Biochemist: The target is a bAvd-like domain-containing protein from the Parcubacteria group, possibly a single domain of it: MYDLLKDVHVARRTFAKTEKYALGEKLENALLDVLLSILEAGRERHEWKVAAIEAALRNLEKARILIRLAWDTQQIHERRMSEWQAAGDKIGRMLGGWRKAS

The starting minibinder is: SEEEFDELFEKATIYGVILLLLLFKKAEKEESEEGEEGEEIEEIEEAIEEAAEEIDELEEEIEELIEE

The two are predicted to dock like this:
Amino acid sequence: MYDLLKDVHVARRTFAKTEKYALGEKLENALLDVLLSILEAGRERHEWKVAAIEAALRNLEKARILIRLAWDTQQIHERRMSEWQAAGDKIGRMLGGWRKAS
Amino acid sequence: SEEEFDELFEKATIYGVILLLLLFKKAEKEESEEGEEGEEIEEIEEAIEEAAEEIDELEEEIEELIEE
């Protein structure tokens, strides 16, 4: 019984560490994908430009989901989530305006 | 004028991604318990503010072009 409680505590701590590491990696990858899509949109003309902007918006959506997940799983505090969400909002407004202007 | 919009949107969006990456890096440094990270965190915070200011400036330039 006592050893079982210790095993649960160790597993919980290891699980949280693993989730935090994987979540951070996935968030970073999503942001890099947004960046790559933005660069592609700057190179492309007309129909391909809109597609690249839409890909950037999809990758931004993934990042915003990951930010929300980090908050829901208590990996980040509310203040940090608010800051990250605000930055995502700026990116989204610019991408939306860019798509409309294209 | 279309090239001007394209250039401004590209720059603003790139700075937005940089801003979010900087916020992520700040979180990583804050979670580290490796002693004297206050100086690195301050540098990251200043870079975050600079990126936010650049985005605001670019947004204003875009709005001015739209009004034309």

Structural biologist: Every structure and binding outcome here is a prediction, with no experimental measurement behind it.

Biochemist: With D6L and E10D, does the binder hold the target more tightly?

Structural biologist: No, predicted binding is weaker, so the start remains the parent. Binder Asp6 forms a salt bridge with target Lys49 and a hydrogen bond to target Trp98, which binder Glu10 also touches. Leucine can make neither polar interaction, but the variant has no reliable modelled placement, and either edit could be responsible.

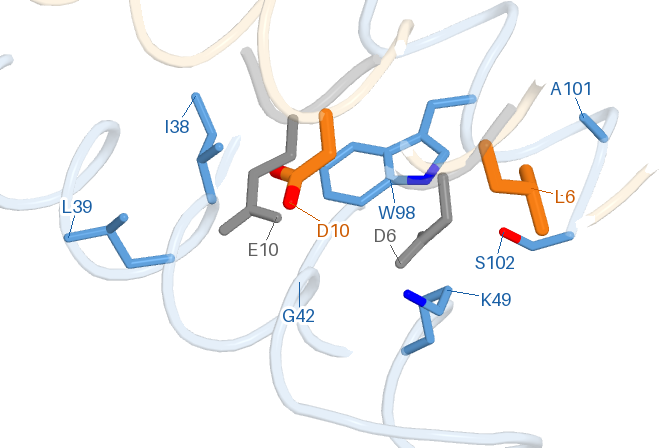
D6L and E10D near target Lys49 and Trp98, with old side chains gray, new ones orange and target residues blue. Dashes in these pictures mark polar contacts in a single prediction; the description keeps to bonds found in a majority of the models.

Biochemist: Do L20I and E31R strengthen binding?

Structural biologist: No, it is predicted to weaken. In the parent, binder Leu20 nestles among target Leu31, Ile67, Trp84 and Ala87, while binder Glu31 pairs with target Lys20 and Arg80. Altered branching and a reversed charge are both plausible problems, though the variant's position is too uncertain to tell.

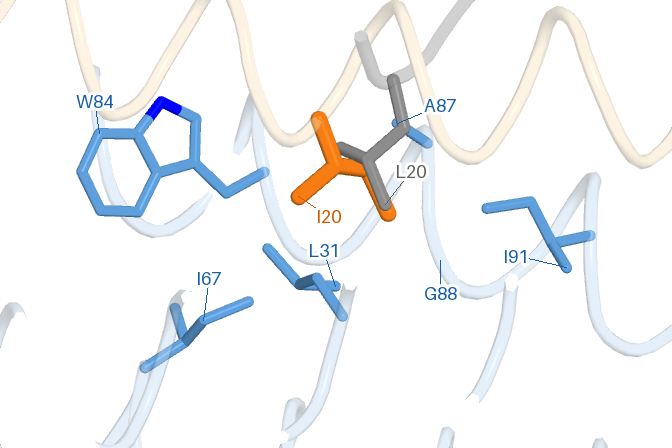
L20I with target Leu31, Ile67, Trp84 and Ala87.

Biochemist: What do you expect from I55F?

Structural biologist: Likely a large improvement, and it becomes the parent. Isoleucine at this spot on the binder's second helix rests against target Lys90; phenylalanine reaches Met94 too. Binder Val17 and Leu20 also gain target Ile91, and binder Leu19 gains Lys90. I infer that the ring covers more nonpolar surface and helps seat the first helix.

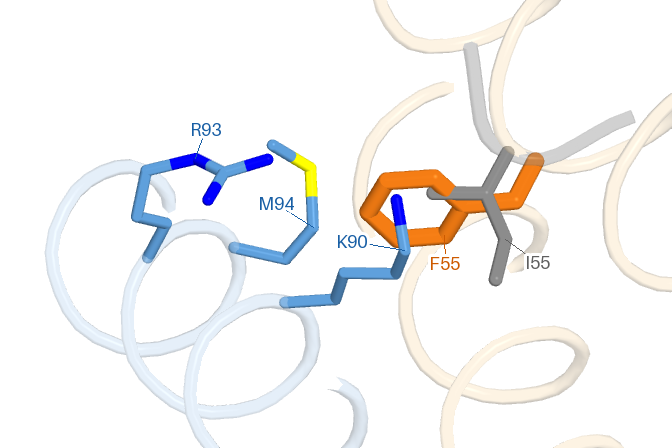
I55F with target Lys90, Arg93 and Met94.

Biochemist: How does L20Q rate for affinity?

Structural biologist: Strongly negative, most likely. Glutamine keeps the leucine's target neighbours, Leu31, Trp84, Ala87 and Ile91, and adds Gly88 and hydrogen bonding to Trp84. That probably fails to repay the cost of burying a polar amide in a greasy pocket. Binder Val17 and Leu19 also lose their new contacts.

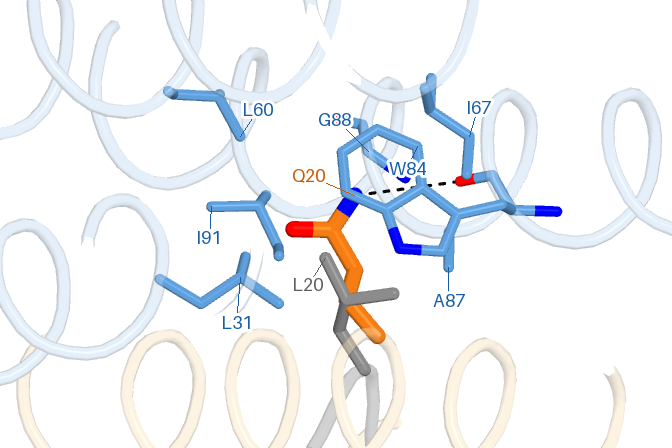
L20Q with target Leu31, Trp84, Ala87, Gly88 and Ile91.

Biochemist: Would F24Y with I62Y make the binder better?

Structural biologist: Probably not; it looks far worse. Binder Tyr24 retains the phenylalanine's contacts with target Gly24, Leu27 and Trp84 and adds Glu28. Binder position 62 goes from grazing target Met94 to grazing Gly97. These small changes don't explain the drop or single out either edit.

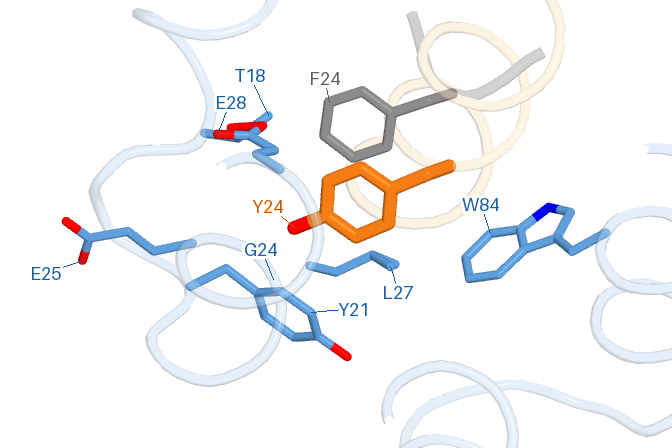
F24Y with target Gly24, Leu27, Glu28 and Trp84.

Biochemist: Your verdict on F55D?

Structural biologist: Predicted to be highly detrimental, with no dependable bound arrangement. Aspartate might seem a good partner for target Lys90, but it removes the ring lying across that lysine and Met94. This site appears to favor nonpolar bulk over a complementary charge.

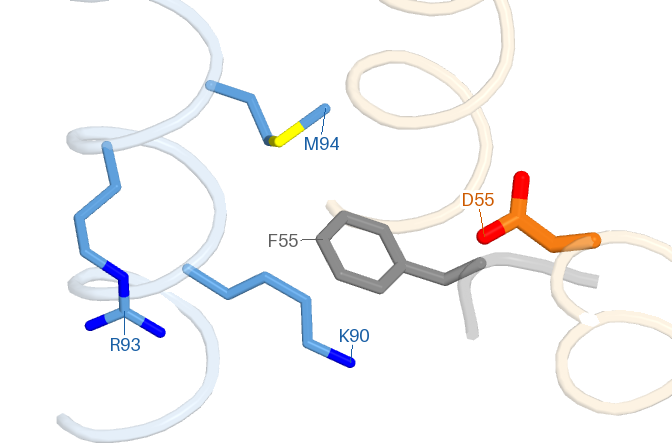
F55D with target Lys90, Arg93 and Met94.

Biochemist: Does the V17P, L19I variant bind more tightly than the parent?

Structural biologist: No, predicted binding is much weaker, and where it sits is unclear. The parent's Val17 touches target Val34 and Ile91, and its Leu19 touches target Ala87 and Lys90. Proline lacks the backbone amide hydrogen a helix needs and may distort the main binding helix, though L19I could contribute.

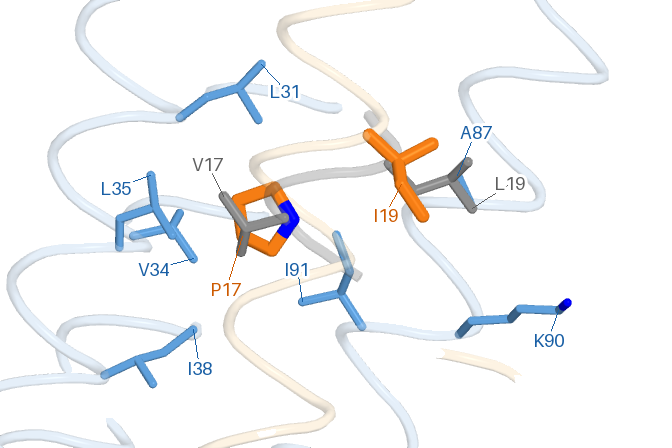
V17P and L19I with target Val34, Ala87, Lys90 and Ile91.

Biochemist: Is binding strengthened by E10I and L21Y?

Structural biologist: No, it is expected to weaken. Binder Ile10 keeps target Trp98 and adds Leu4 and Ile38. Binder Tyr21 extends beyond target Leu31 to Thr14 and Phe15, and hydrogen bonds with Thr18 and Glu28. Binder Ile14 loses target Ile38, but the contacts mostly grow and don't account for the result.

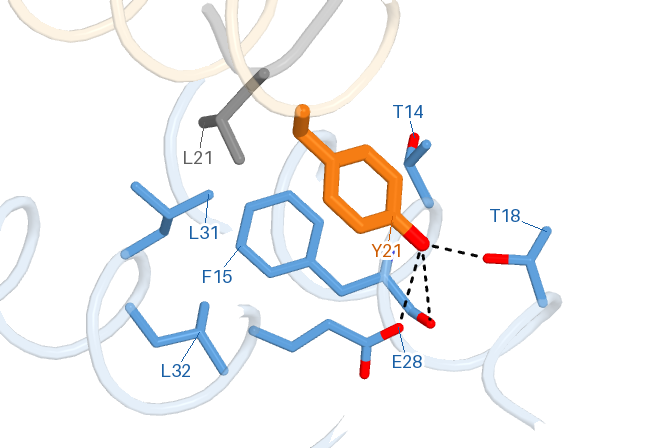
L21Y with target Thr14, Phe15, Thr18, Glu28 and Leu31.

Biochemist: What is the expected outcome of E31D?

Structural biologist: Likely improved, so this is the new parent. Aspartate preserves the glutamate's salt bridge to target Arg80, and binder Leu20 regains target Ile67. The shorter side chain may hold that charge pair with less flexibility to give up, but the contacts offer no clear explanation.

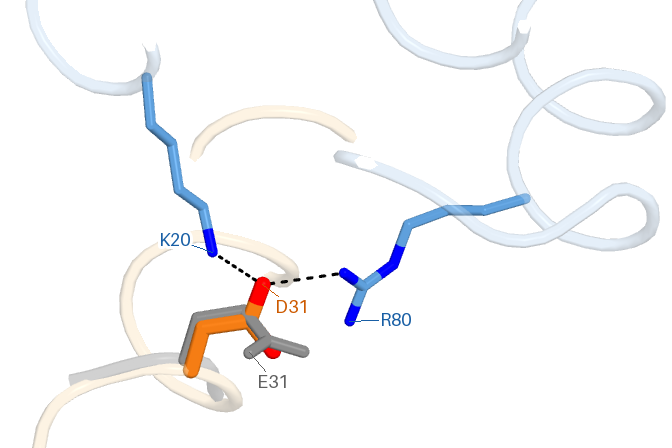
E31D with target Lys20 and Arg80.

Biochemist: Are F9M and L23H positive, negative or null for affinity?

Structural biologist: Very negative, most likely. Binder Phe9 lies over target Met94, Gly97 and Trp98, and methionine misses Gly97. At binder position 23, histidine keeps target Trp84 but loses the leucine's contact with Glu83. Binder Asp56's salt bridge to target Lys90 also disappears. Both edits thin the packing, so either may matter.

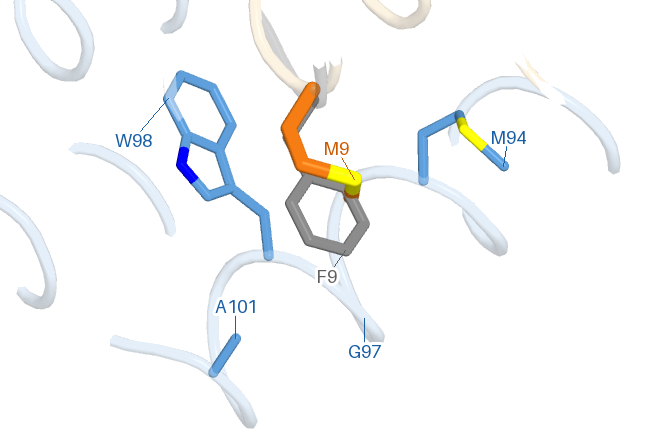
F9M with target Met94, Gly97 and Trp98.

Biochemist: Would I14E and E59V improve the binder?

Structural biologist: Probably not; it looks worse. Binder Glu14 meets the same target residues as isoleucine, Leu35 and Ile38, placing a charge against nonpolar groups. Binder Val59 keeps target Met94 but cannot form the glutamate's salt bridge to Arg93, and the binder's Asp56 bridge goes too. The misplaced charge is a plausible cause, though it isn't isolated.

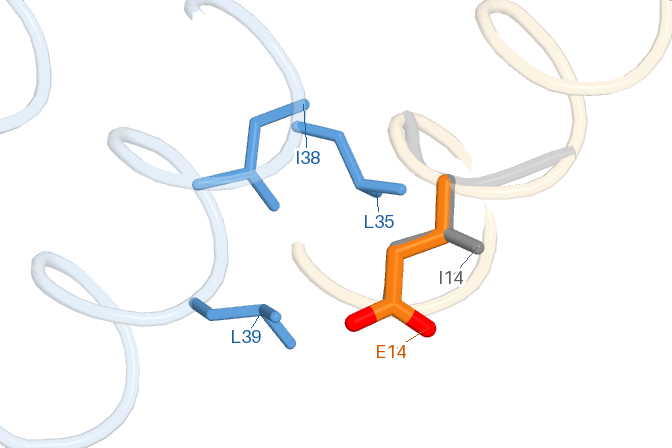
I14E with target Leu35, Ile38 and Leu39.

Biochemist: And the verdict on F55Y with E59N?

Structural biologist: Neutral in the prediction, so the parent stays. Binder Tyr55 still covers target Lys90 and Met94 and adds a hydrogen bond to the Lys90 backbone. Binder Asn59 touches Met94 but gives up the bridge to target Arg93. The edits may offset each other, or both may matter little.

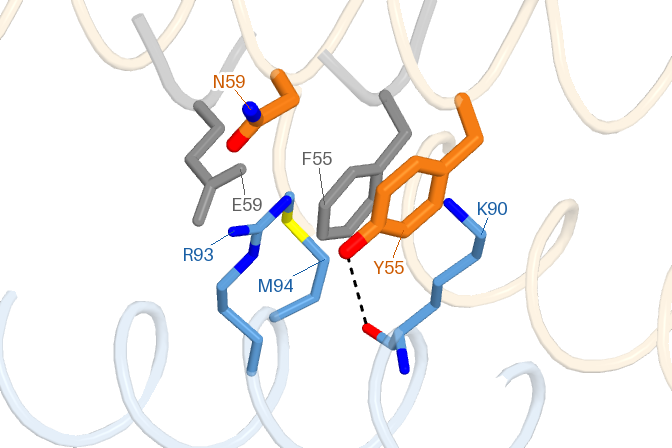
F55Y and E59N with target Lys90, Arg93 and Met94.

Biochemist: Do F9L and E59D give tighter binding?

Structural biologist: No, the modelled binding is far weaker. Binder Asp59 preserves the contacts with target Arg93 and Met94. Binder Leu9, like methionine earlier, misses target Gly97, and binder Thr13 and Leu19 lose packing too. Glycine has no side chain, so a flat ring can lie close over it. I suspect the missing ring, although both replacements came with another edit.

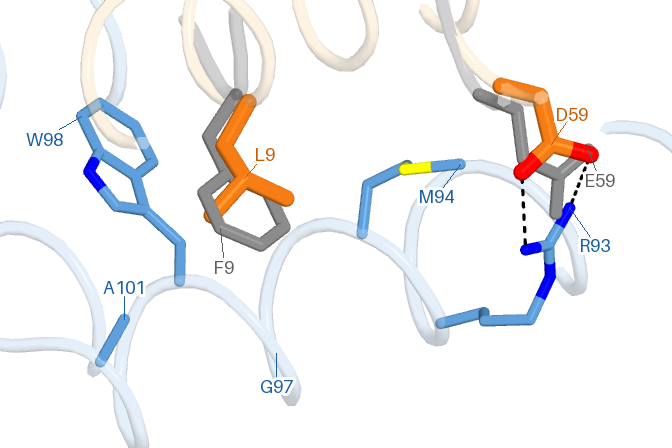
F9L and E59D with target Arg93, Met94, Gly97 and Trp98.

Biochemist: Does I14W strengthen binding?

Structural biologist: No, predicted binding stays about the same, and the edit isn't kept. Tryptophan retains target Leu35 and trades Ile38 for Leu39. This patch seems to accept a larger hydrophobic side chain without rewarding it.

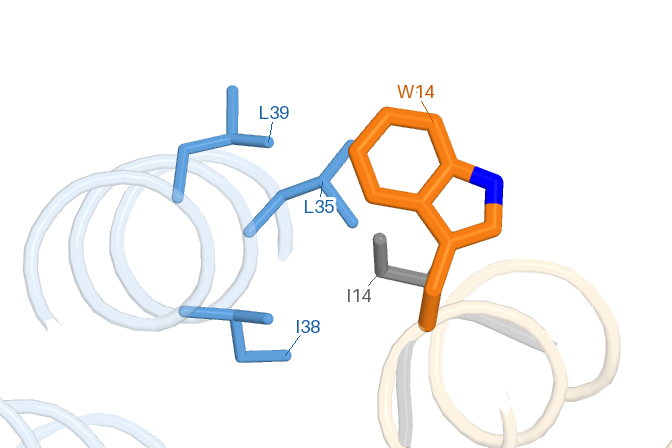
I14W with target Leu35, Ile38 and Leu39.

Biochemist: How should E59Q compare with the parent?

Structural biologist: Likely comparable, so binder Glu59 stays. Glutamine still touches target Met94 but loses the salt bridge to Arg93. This edit comes alone, so the bridge appears dispensable, which also makes its loss an unlikely explanation for the I14E, E59V result.

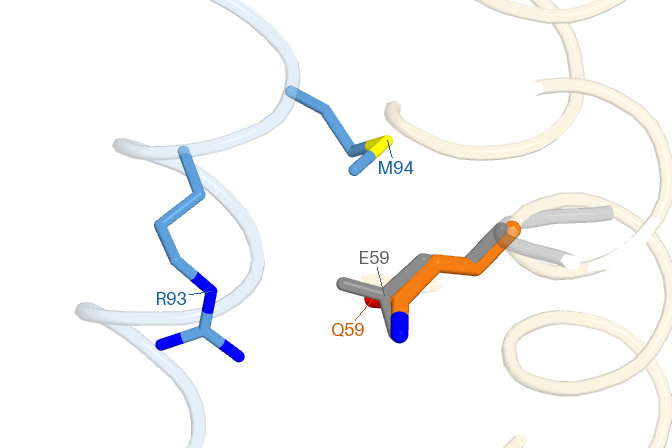
E59Q with target Arg93 and Met94.

Biochemist: How would you rate F9Y with F24L?

Structural biologist: Positive, most likely, and both are carried forward. Binder Tyr9 keeps the ring over target Met94, Gly97 and Trp98 and reaches Ala101, which binder Phe5 now touches too. Binder Leu24 keeps target Trp84 and exchanges Gly24 and Glu28 for Leu27, a natural hydrophobic partner. Neither edit can take the credit alone.

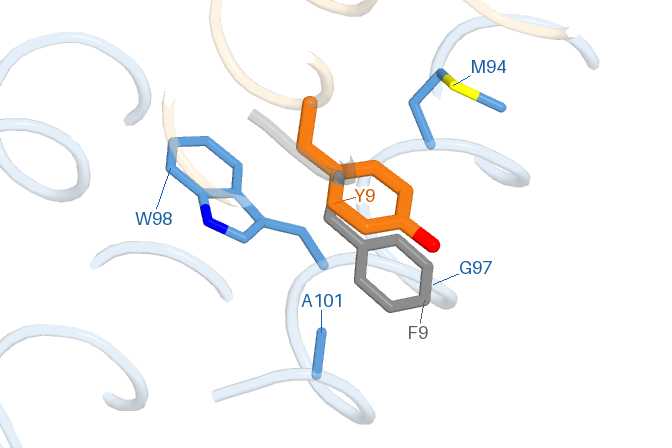
F9Y with target Met94, Gly97, Trp98 and Ala101.

Biochemist: Which design is best overall?

Structural biologist: The one carrying I55F, E31D, F9Y and F24L, predicted to bind far better than the start through a confidently modelled interface: SEEEFDELYEKATIYGVILLLLLLKKAEKEDSEEGEEGEEIEEIEEAIEEAAEEFDELEEEIEELIEE

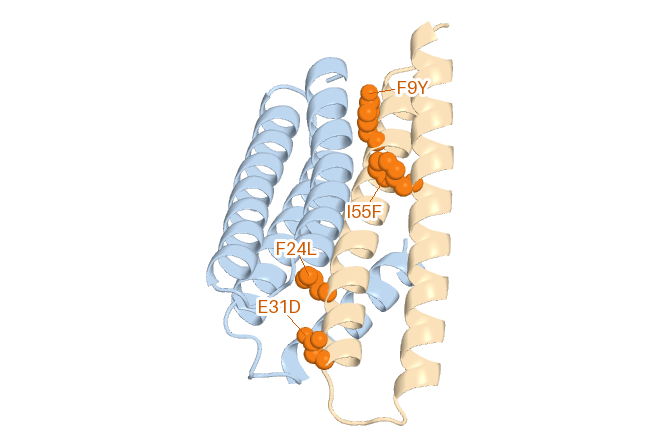
The final complex, with the target pale blue, the binder pale orange and side chains that differ from the start as orange spheres.

Biochemist: So what does this target want from a binder?

Structural biologist: The predictions favor an unbroken first helix with a hydrophobic face: leucine at binder position 20 against target Leu31, Trp84 and Ala87, nonpolar residues at 14, 17, 19 and 23, and leucine as a workable choice at 24. They favor aromatic rings at binder position 55, across target Lys90 and Met94, and at 9, over target Gly97 and Trp98. The evidence at 20 and 55 is firmest, since it includes single edits.

Around that core, they favor aspartate at binder position 31, facing target Arg80, and more tentatively at 6, facing target Lys49. The charge at binder position 59 looks optional. They argue against polar or charged groups in the hydrophobic sites, proline within the helix and loss of either ring, and they show that extra contacts or hydrogen bonds need not raise predicted affinity.